Interviewer: Which surface of the target, a Knr4/Smi1-like domain-containing protein, does this minibinder cover?

The target sequence: MPDRLTEVLAVLGPGEHRFADAAAWAELEAGLGMALPADFKAVVDAHAPIRINHHLSLHHPATDRWNLGKWIRETARAWADVDFDEEEWENPEEDPRTALGLSEVTFGTAGGLIPIAGTDRGKYVFLAPLPDDDSNDGDSDDRNGDDPGLRLCVVDQDVCWYEYRMSFTEWLHRYLAGEDMGGPNSSAFYPGPVDLQYLPMSRDGRPAAWSGPDR

The starting binder: MSEEEKKIREEYEELKEEIREEGKHKNAKRPILQGKENFILDSPDVDVEKARKELDEIIEKYKSD

The predicted pose of the binder on its target:
């Protein structure tokens, strides 16, 4: 899948790379048992830890506060405690197995859903494996050779799961453009121009704000 | 951490435990609530009054059905 890193950085700026750290990524990836997408790591290295539009949070693997590895583990633990066999679903979109075409759903390690961003509404953006049927089909367009069988998905605040078969920077570029990247009509929750908050490393610190162009 | 912020965090934990124990609401709401809690309370510019108001509205929704 093509990425949109250049376009995202044109909107957000090139970034200061305050905490860029290849060893921190290697340690995180070793713990996950997988490599993370290069375009996701590039945006995080350029800007994170940040909040975009007071809605979307990106953490960094090298920082003591807003640590991505810690956040992934805590988030995965919370989701792992959900027994999807025991839930009573009103709609098929609420069961991630049905919504994402997966016979099993795990969180926080290779083969499962990896949370990579969160929002003010309790939504989560995950890296997700391809559907079970598609993972064995050599003729699928989702095997373009640049992405080893991953997609994005978003769970919304009503526990509905939405698939986005695109790179992280394609997803983020559309989000920054005001498209519904958190499920139907979701852009209504983050209107306005692009705005970055650089998250402080001390509890008493104040955020540094940066405003980008209007969308 | 202020005393009111500590109380708000405790109330979030109580609500998550009630969801788990009572079975009236989807257990998957617990990680959703955790995400909301983290965003507003771990914010660099925590607004305790806004956090209190938001939590009170969440509790009312879950209690009223």
């Amino acid at each position: 899948m093509p990425d949109r890193l250049t376009e995202v950085l044109a909107v957000l700026g090139p970034g200061e790379h305050r905490f860029a750290d290849a060893a921190a990524w290697a340690e995180l990836e070793a713990g996950l048992g997988m490599a993370l997408p290069a375009d996701f790591k590039a945006v995080v290295d350029a800007h994170a830890p940040i909040r975009i539009n007071h809605h979307l949070s990106l953490h960094h693997p090298a920082t003591d506060r807003w640590n991505l590895g810690k956040w992934i583990r805590e988030t995965a633990r919370a989701w792992a405690d959900v027994d999807f066999d025991e839930e009573e679903w009103e709609n098929p979109e609420e069961d991630p197995r049905t919504a994402l075409g997966l016979s099993e759903v795990t969180f926080g390690t290779a083969g499962g859903l990896i949370p990579i961003a969160g929002t003010d509404r309790g939504k989560y953006v995950f890296l997700a494996p391809l559907p079970d049927d598609d993972s064995n089909d050599g003729d699928s367009d989702d095997r373009n050779g640049d992405d080893p069988g991953l997609r994005l998905c978003v769970v919304d605040q009503d526990v509905c799961w939405y698939e986005y078969r695109m790179s992280f920077t394609e997803w983020l570029h559309r989000y920054l453009a005001g498209e519904d990247m958190g499920g139907p009509n979701s852009s209504a929750f983050y209107p306005g121009p692009v705005d970055l908050q650089y998250l402080p490393m001390s509890r008493d610190g104040r955020p540094a704000a940066w405003s980008g162009p209007d969308r | 951490m202020s005393e009111e912020e500590k109380k708000i965090r405790e109330e979030y934990e109580e609500l998550k435990e009630e969801i788990r124990e009572e079975g009236k609401h989807k257990n998957a709401k617990r990680p959703i609530l955790q995400g909301k809690e983290n965003f507003i309370l771990d914010s660099p510019d925590v607004d305790v009054e806004k956090a209190r108001k938001e939590l009170d509205e969440i509790i009312e929704k879950y209690k009223s059905d």

Designer: It covers a patch of helices, strands and loops, with hydrophobic side chains surrounded by many acidic ones and some arginines. The binder's second helix and the following loop make most of the contact. All structures and binding outcomes here are computed predictions, not measurements.

Interviewer: With the starting binder as the reference, what do p.Asn27Ser and p.Pro31Val do in its second helix?

Designer: The variant is predicted to bind worse. Asn27 hydrogen-bonds to target Asp81 and Glu87, whereas serine only grazes target Val82. Val31 keeps proline's packing against target Ala78 and Trp79 but loses Val82.

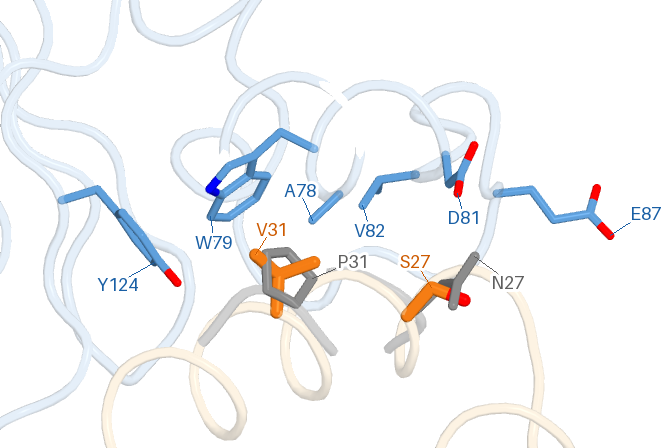
p.Asn27Ser and p.Pro31Val near target Trp79, Asp81 and Glu87, with old side chains gray, new ones orange and target residues blue. In every panel, a dashed line is a polar contact in that particular model; the discussion ignores those that don't recur across predictions.

Interviewer: And p.Pro31Val alone?

Designer: That is also expected to hurt. The backbone hydrogen bond to target Tyr124 survives, but the Val82 contact goes, along with the salt bridges from binder Arg20 and Lys29. Proline's compact ring may fit this hydrophobic spot better than branched valine.

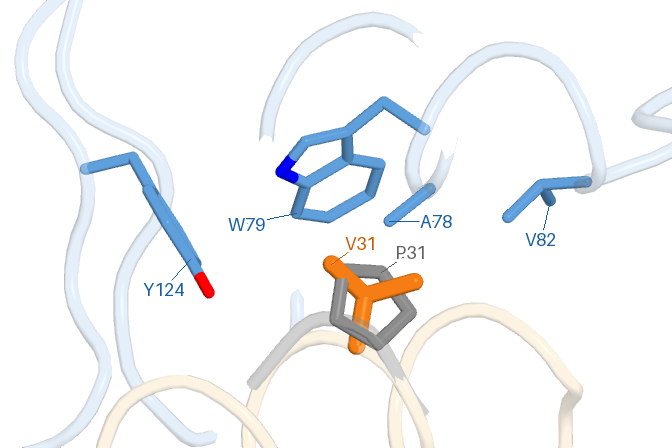
p.Pro31Val beside target Ala78, Trp79, Val82 and Tyr124.

Interviewer: How does p.Ala28Asn fare, in the same helix?

Designer: It is predicted to be neutral, so the reference stays. Asparagine keeps alanine's packing against target Val82 and Val159 but loses Trp79. A modest polar side chain seems tolerable here.

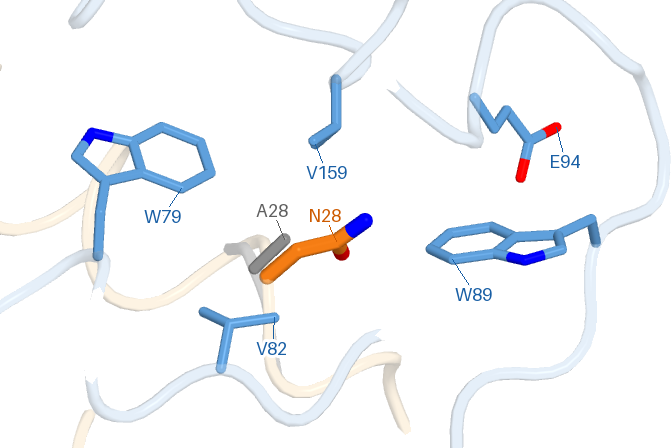
p.Ala28Asn beside target Trp79, Val82 and Val159.

Interviewer: What about p.Arg30Met?

Designer: It is inferior by the score. Arginine forms a salt bridge with target Asp81 and hydrogen-bonds to its backbone. Uncharged methionine can do neither and finds no lasting contact, which probably explains the loss.

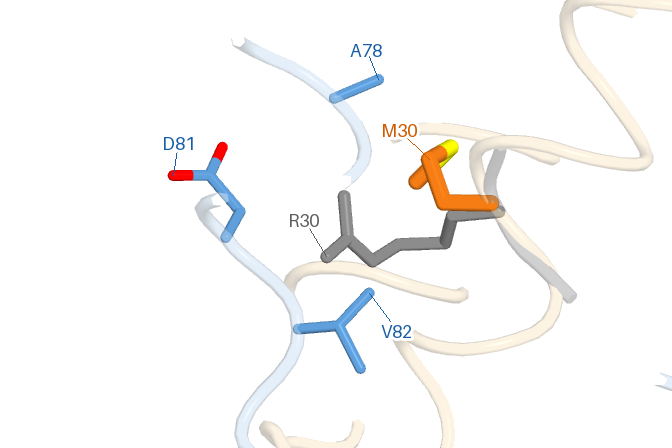
p.Arg30Met near target Ala78, Asp81 and Val82.

Interviewer: Suppose p.Arg20Tyr, in the first helix, joins p.Phe39Trp, in the second?

Designer: The predicted binding is about unchanged. Tyr20 gives up the salt bridge to target Asp81. Trp39 keeps phenylalanine's contacts, including target Arg51, His54 and His55, and its larger ring also reaches Leu56 and Ser57. The effects might cancel, or both be small.

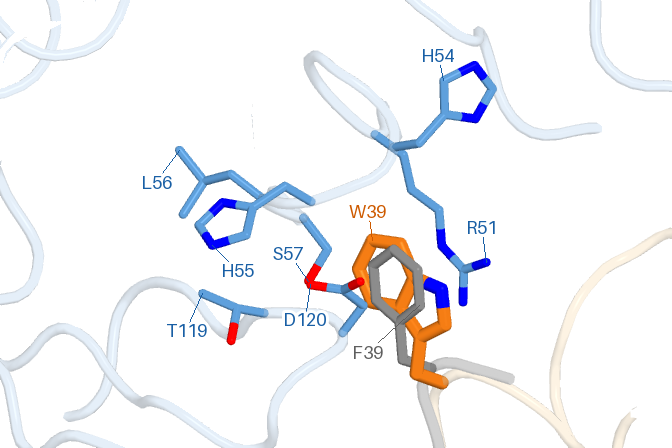
p.Phe39Trp among target Arg51, His54, His55, Leu56 and Ser57.

Interviewer: What follows from p.Ala28Phe with p.Arg30Phe?

Designer: That variant is far less likely to bind, by the model. Phe28 trades target Trp79 for Glu87, while Phe30 rests against target Ala78 and loses the bonds to Asp81. That echoes Met30, though bulk at position 28 may contribute.

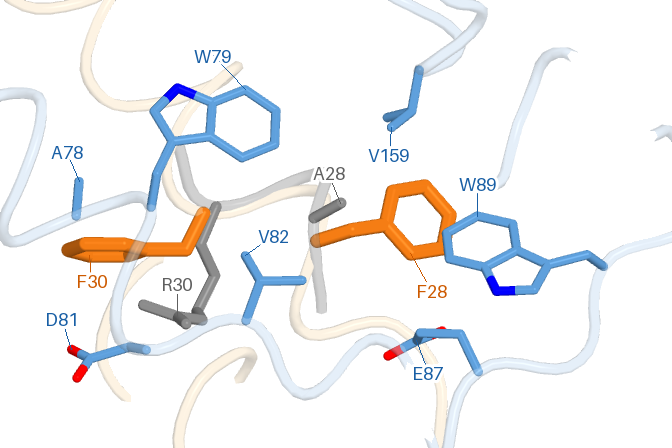
p.Ala28Phe and p.Arg30Phe near target Ala78, Trp79, Asp81 and Glu87.

Interviewer: How about p.Ile32Pro with p.Phe39Ala?

Designer: Together they are predicted to be strongly deleterious, and the binder cannot be placed reliably. In the reference, Ile32 packs against target Trp79, Gly122 and Gln157. Proline could distort the helix there, while alanine removes the broad packing of Phe39. Either could be responsible.

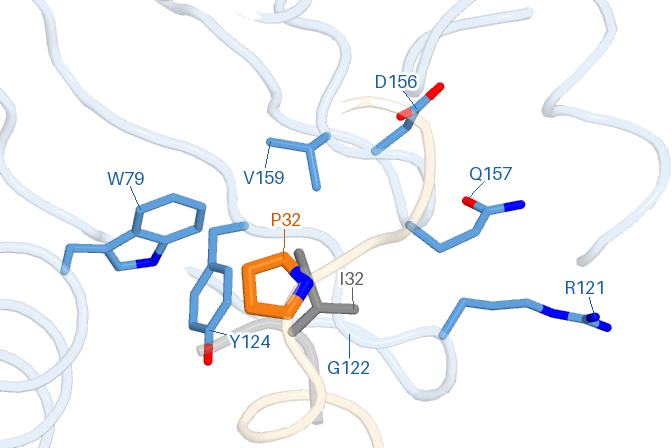
p.Ile32Pro near target Trp79, Gly122 and Gln157, with the variant overlaid on the reference pose.

Interviewer: And p.Lys26Arg with p.Asp42Gly, toward opposite ends of the second helix?

Designer: The pair is expected to hurt. Despite keeping the charge, Arg26 loses lysine's salt bridge to target Glu94 and only brushes Glu87. Gly42 gives up aspartate's packing against target Trp66 and may loosen the helix end.

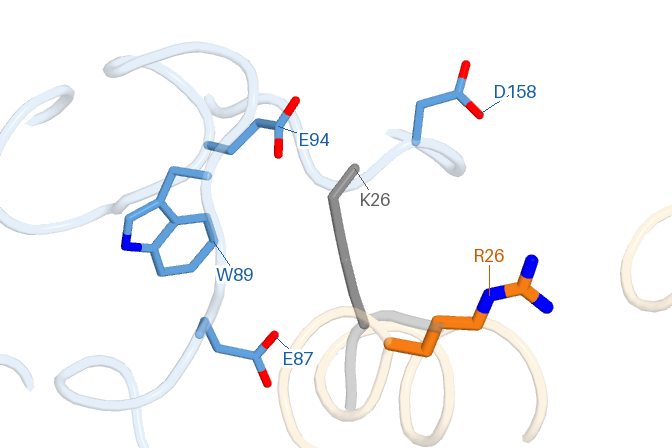
p.Lys26Arg near target Glu87, Trp89 and Glu94.

Interviewer: In the binder's loop, what does p.Ser43Glu do?

Designer: It is predicted to bind far worse. Serine lightly touches target Arg51 and Trp66, but glutamate finds no stable partner. The binder shifts, and its Ala28 comes away from target Trp79 and Val82.

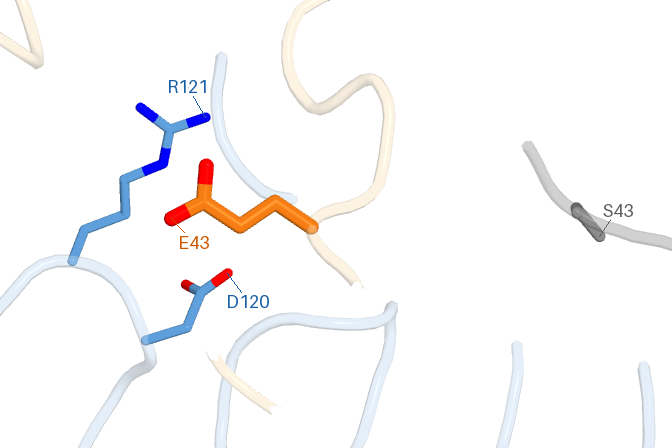
p.Ser43Glu with target Asp120 and Arg121, the old binder overlaid on the variant's pose.

Interviewer: And p.Ser43Asp?

Designer: By the score, it is level with the reference. Asp43 forms a salt bridge with target Arg51, and binder Asp45 gains one with target Arg206, without net benefit. Since both acids carry the same charge, glutamate's extra length may be the problem.

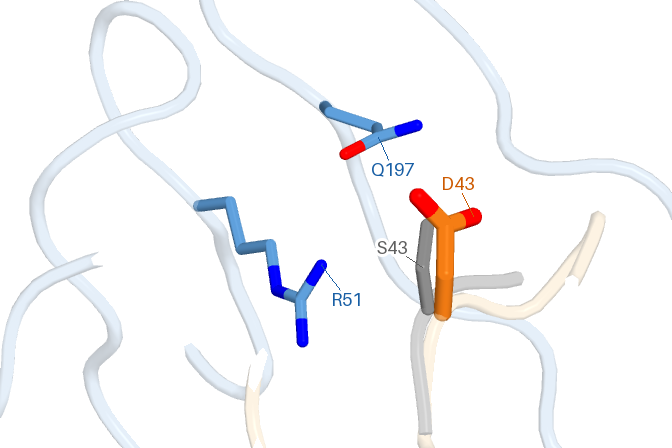
p.Ser43Asp near target Arg51 and Gln197.

Interviewer: What if p.Ala28Phe is paired with p.Asp42Gly?

Designer: Binding is less likely, by the model. Phe28 leaves target Trp79 and Val82 for Glu87 and Trp89, and binder Lys26 and Lys29 lose their salt bridges. Gly42 again has only glancing contacts. Neither mutation appears alone, so their shares are unclear.

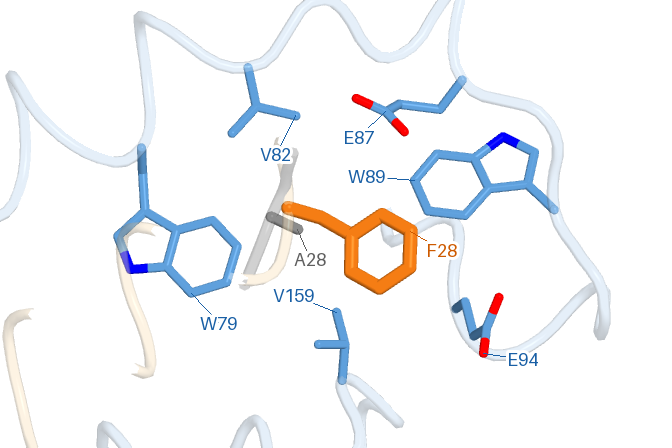
p.Ala28Phe among target Trp79, Val82, Glu87 and Trp89.

Interviewer: What about p.Ala28Leu with p.Ile32Arg?

Designer: They are expected to hurt badly, and no dependable pose emerges. Both original residues pack against target Trp79. Leucine may crowd that spot, while arginine probably brings charge where a hydrophobic side chain fits.

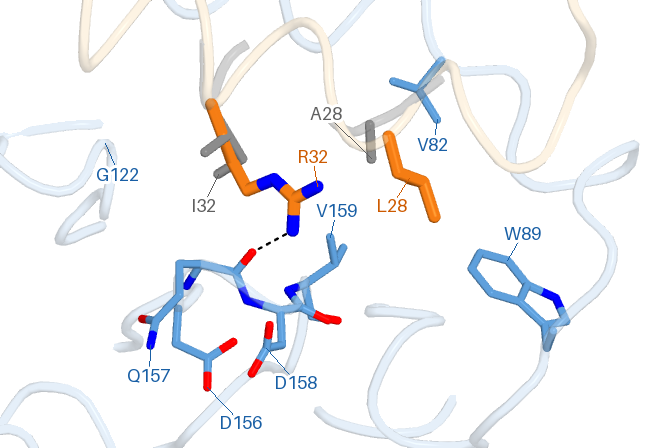
p.Ala28Leu and p.Ile32Arg near target Val82, Gly122, Gln157 and Val159.

Interviewer: How do p.Lys29Met and p.Gln34Arg fare, also in the second helix?

Designer: This variant is predicted to bind better and becomes the reference. Met29 still packs against target Val159 but drops lysine's bonds to Gln157 and Asp158. Where Gln34 merely skims the surface, Arg34 packs against target Glu74 and forms a salt bridge with it. That pairing plausibly helps, though neither mutation is isolated.

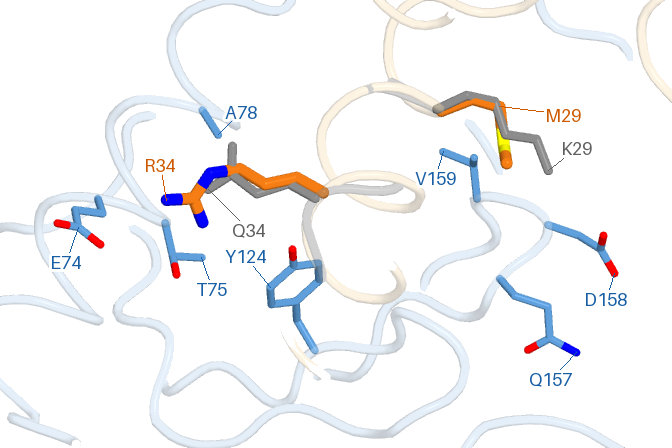
p.Lys29Met and p.Gln34Arg near target Glu74, Gln157, Asp158 and Val159.

Interviewer: From there, what do p.Pro31Lys and p.Ile32Leu do?

Designer: The result is far inferior by the score, with no trustworthy placement of the binder. Pro31 and Ile32 both pack against target Trp79. Lysine would bring a long, charged chain to that hydrophobic patch, and leucine's different branching may fit it less well.

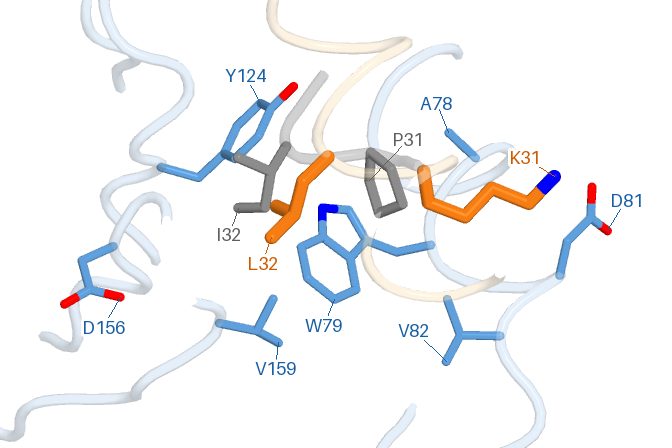
p.Pro31Lys and p.Ile32Leu near target Ala78, Trp79, Val82 and Tyr124.

Interviewer: And p.Arg20Lys, in the first helix?

Designer: It is predicted to be beneficial and joins Met29 and Arg34 in the new reference. Arginine's salt bridge to target Asp81 fades to a faint touch. Meanwhile binder Lys24 gains a hydrogen bond to target Asp83's backbone and packing against Trp89, and binder His25 hydrogen-bonds to target Glu94. The benefit may be indirect, with the second helix's start settling differently.

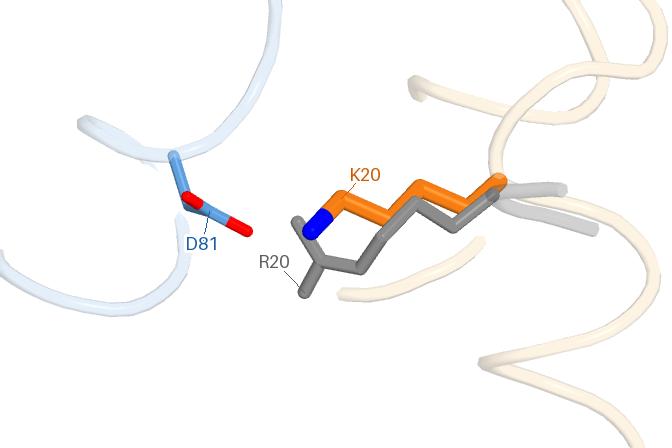
p.Arg20Lys beside target Asp81.

Interviewer: What happens with p.Arg30Tyr and p.Arg34Phe?

Designer: That variant is predicted to bind much worse. The salt bridges to target Asp81 and Glu74 vanish, and neither ring makes a lasting contact. Binder Lys24 also loses its hold. These acidic sites appear to prefer positive partners to aromatic ones.

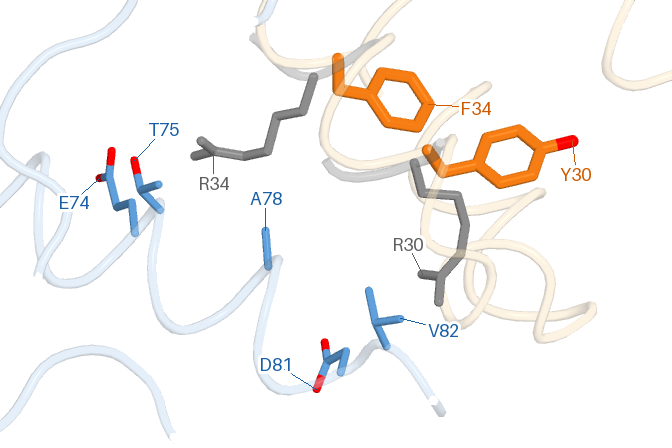
p.Arg30Tyr and p.Arg34Phe near target Glu74, Ala78 and Asp81.

Interviewer: And p.Lys36Ser, further along that helix?

Designer: It is predicted to be strongly deleterious. Serine packs against target Arg121 just as lysine does, so the local contacts don't explain it. Farther off, binder Lys24 loses target Asp83, Glu87 and Trp89, although other contacts return.

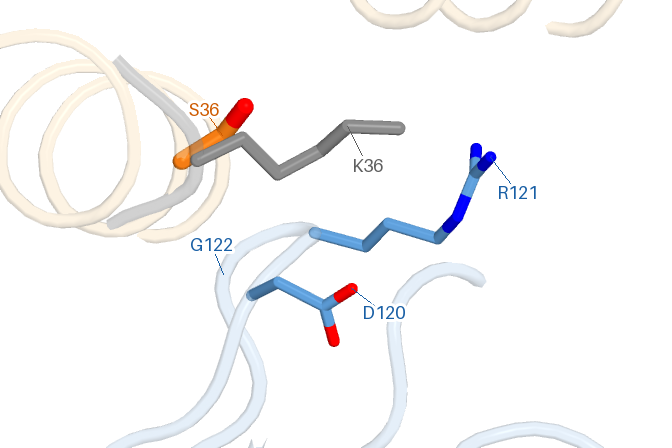
p.Lys36Ser beside target Asp120, Arg121 and Gly122.

Interviewer: Which design is best overall?

Designer: The one carrying p.Arg20Lys, p.Lys29Met and p.Gln34Arg. It is predicted to bind far better than the starting binder, with a confidently modeled interface.

Its sequence: MSEEEKKIREEYEELKEEIKEEGKHKNAMRPILRGKENFILDSPDVDVEKARKELDEIIEKYKSD

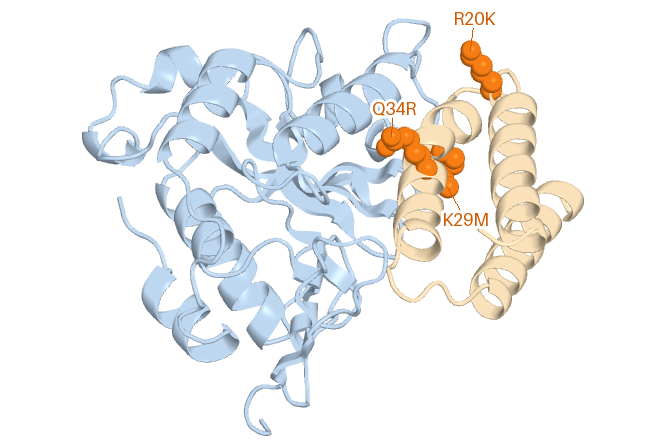
The final complex, with the target pale blue, the binder pale orange and side chains that differ from the start as orange spheres.

Interviewer: So what does this target want from a binder?

Designer: The predictions favor a hydrophobic center, with binder Pro31 and Ile32 against target Trp79 and Tyr124, and a small or modest side chain at binder position 28. An aromatic ring at 39 suits the site around target Arg51 and His55, while binder Pro44 covers target Trp66 and Pro207.

Around that center, they favor binder Arg30 facing target Asp81, and Arg34 facing Glu74, the latter supported alongside Met29. Lysine is preferred at binder positions 20 and 36, possibly because both influence how Lys24 meets the target.

They argue against valine at 31, glutamate at 43, serine at 36 and uncharged replacements at 30. Bulk at 28, charge at 31 or 32 and glycine at 42 also look risky, though that evidence comes only from paired mutations.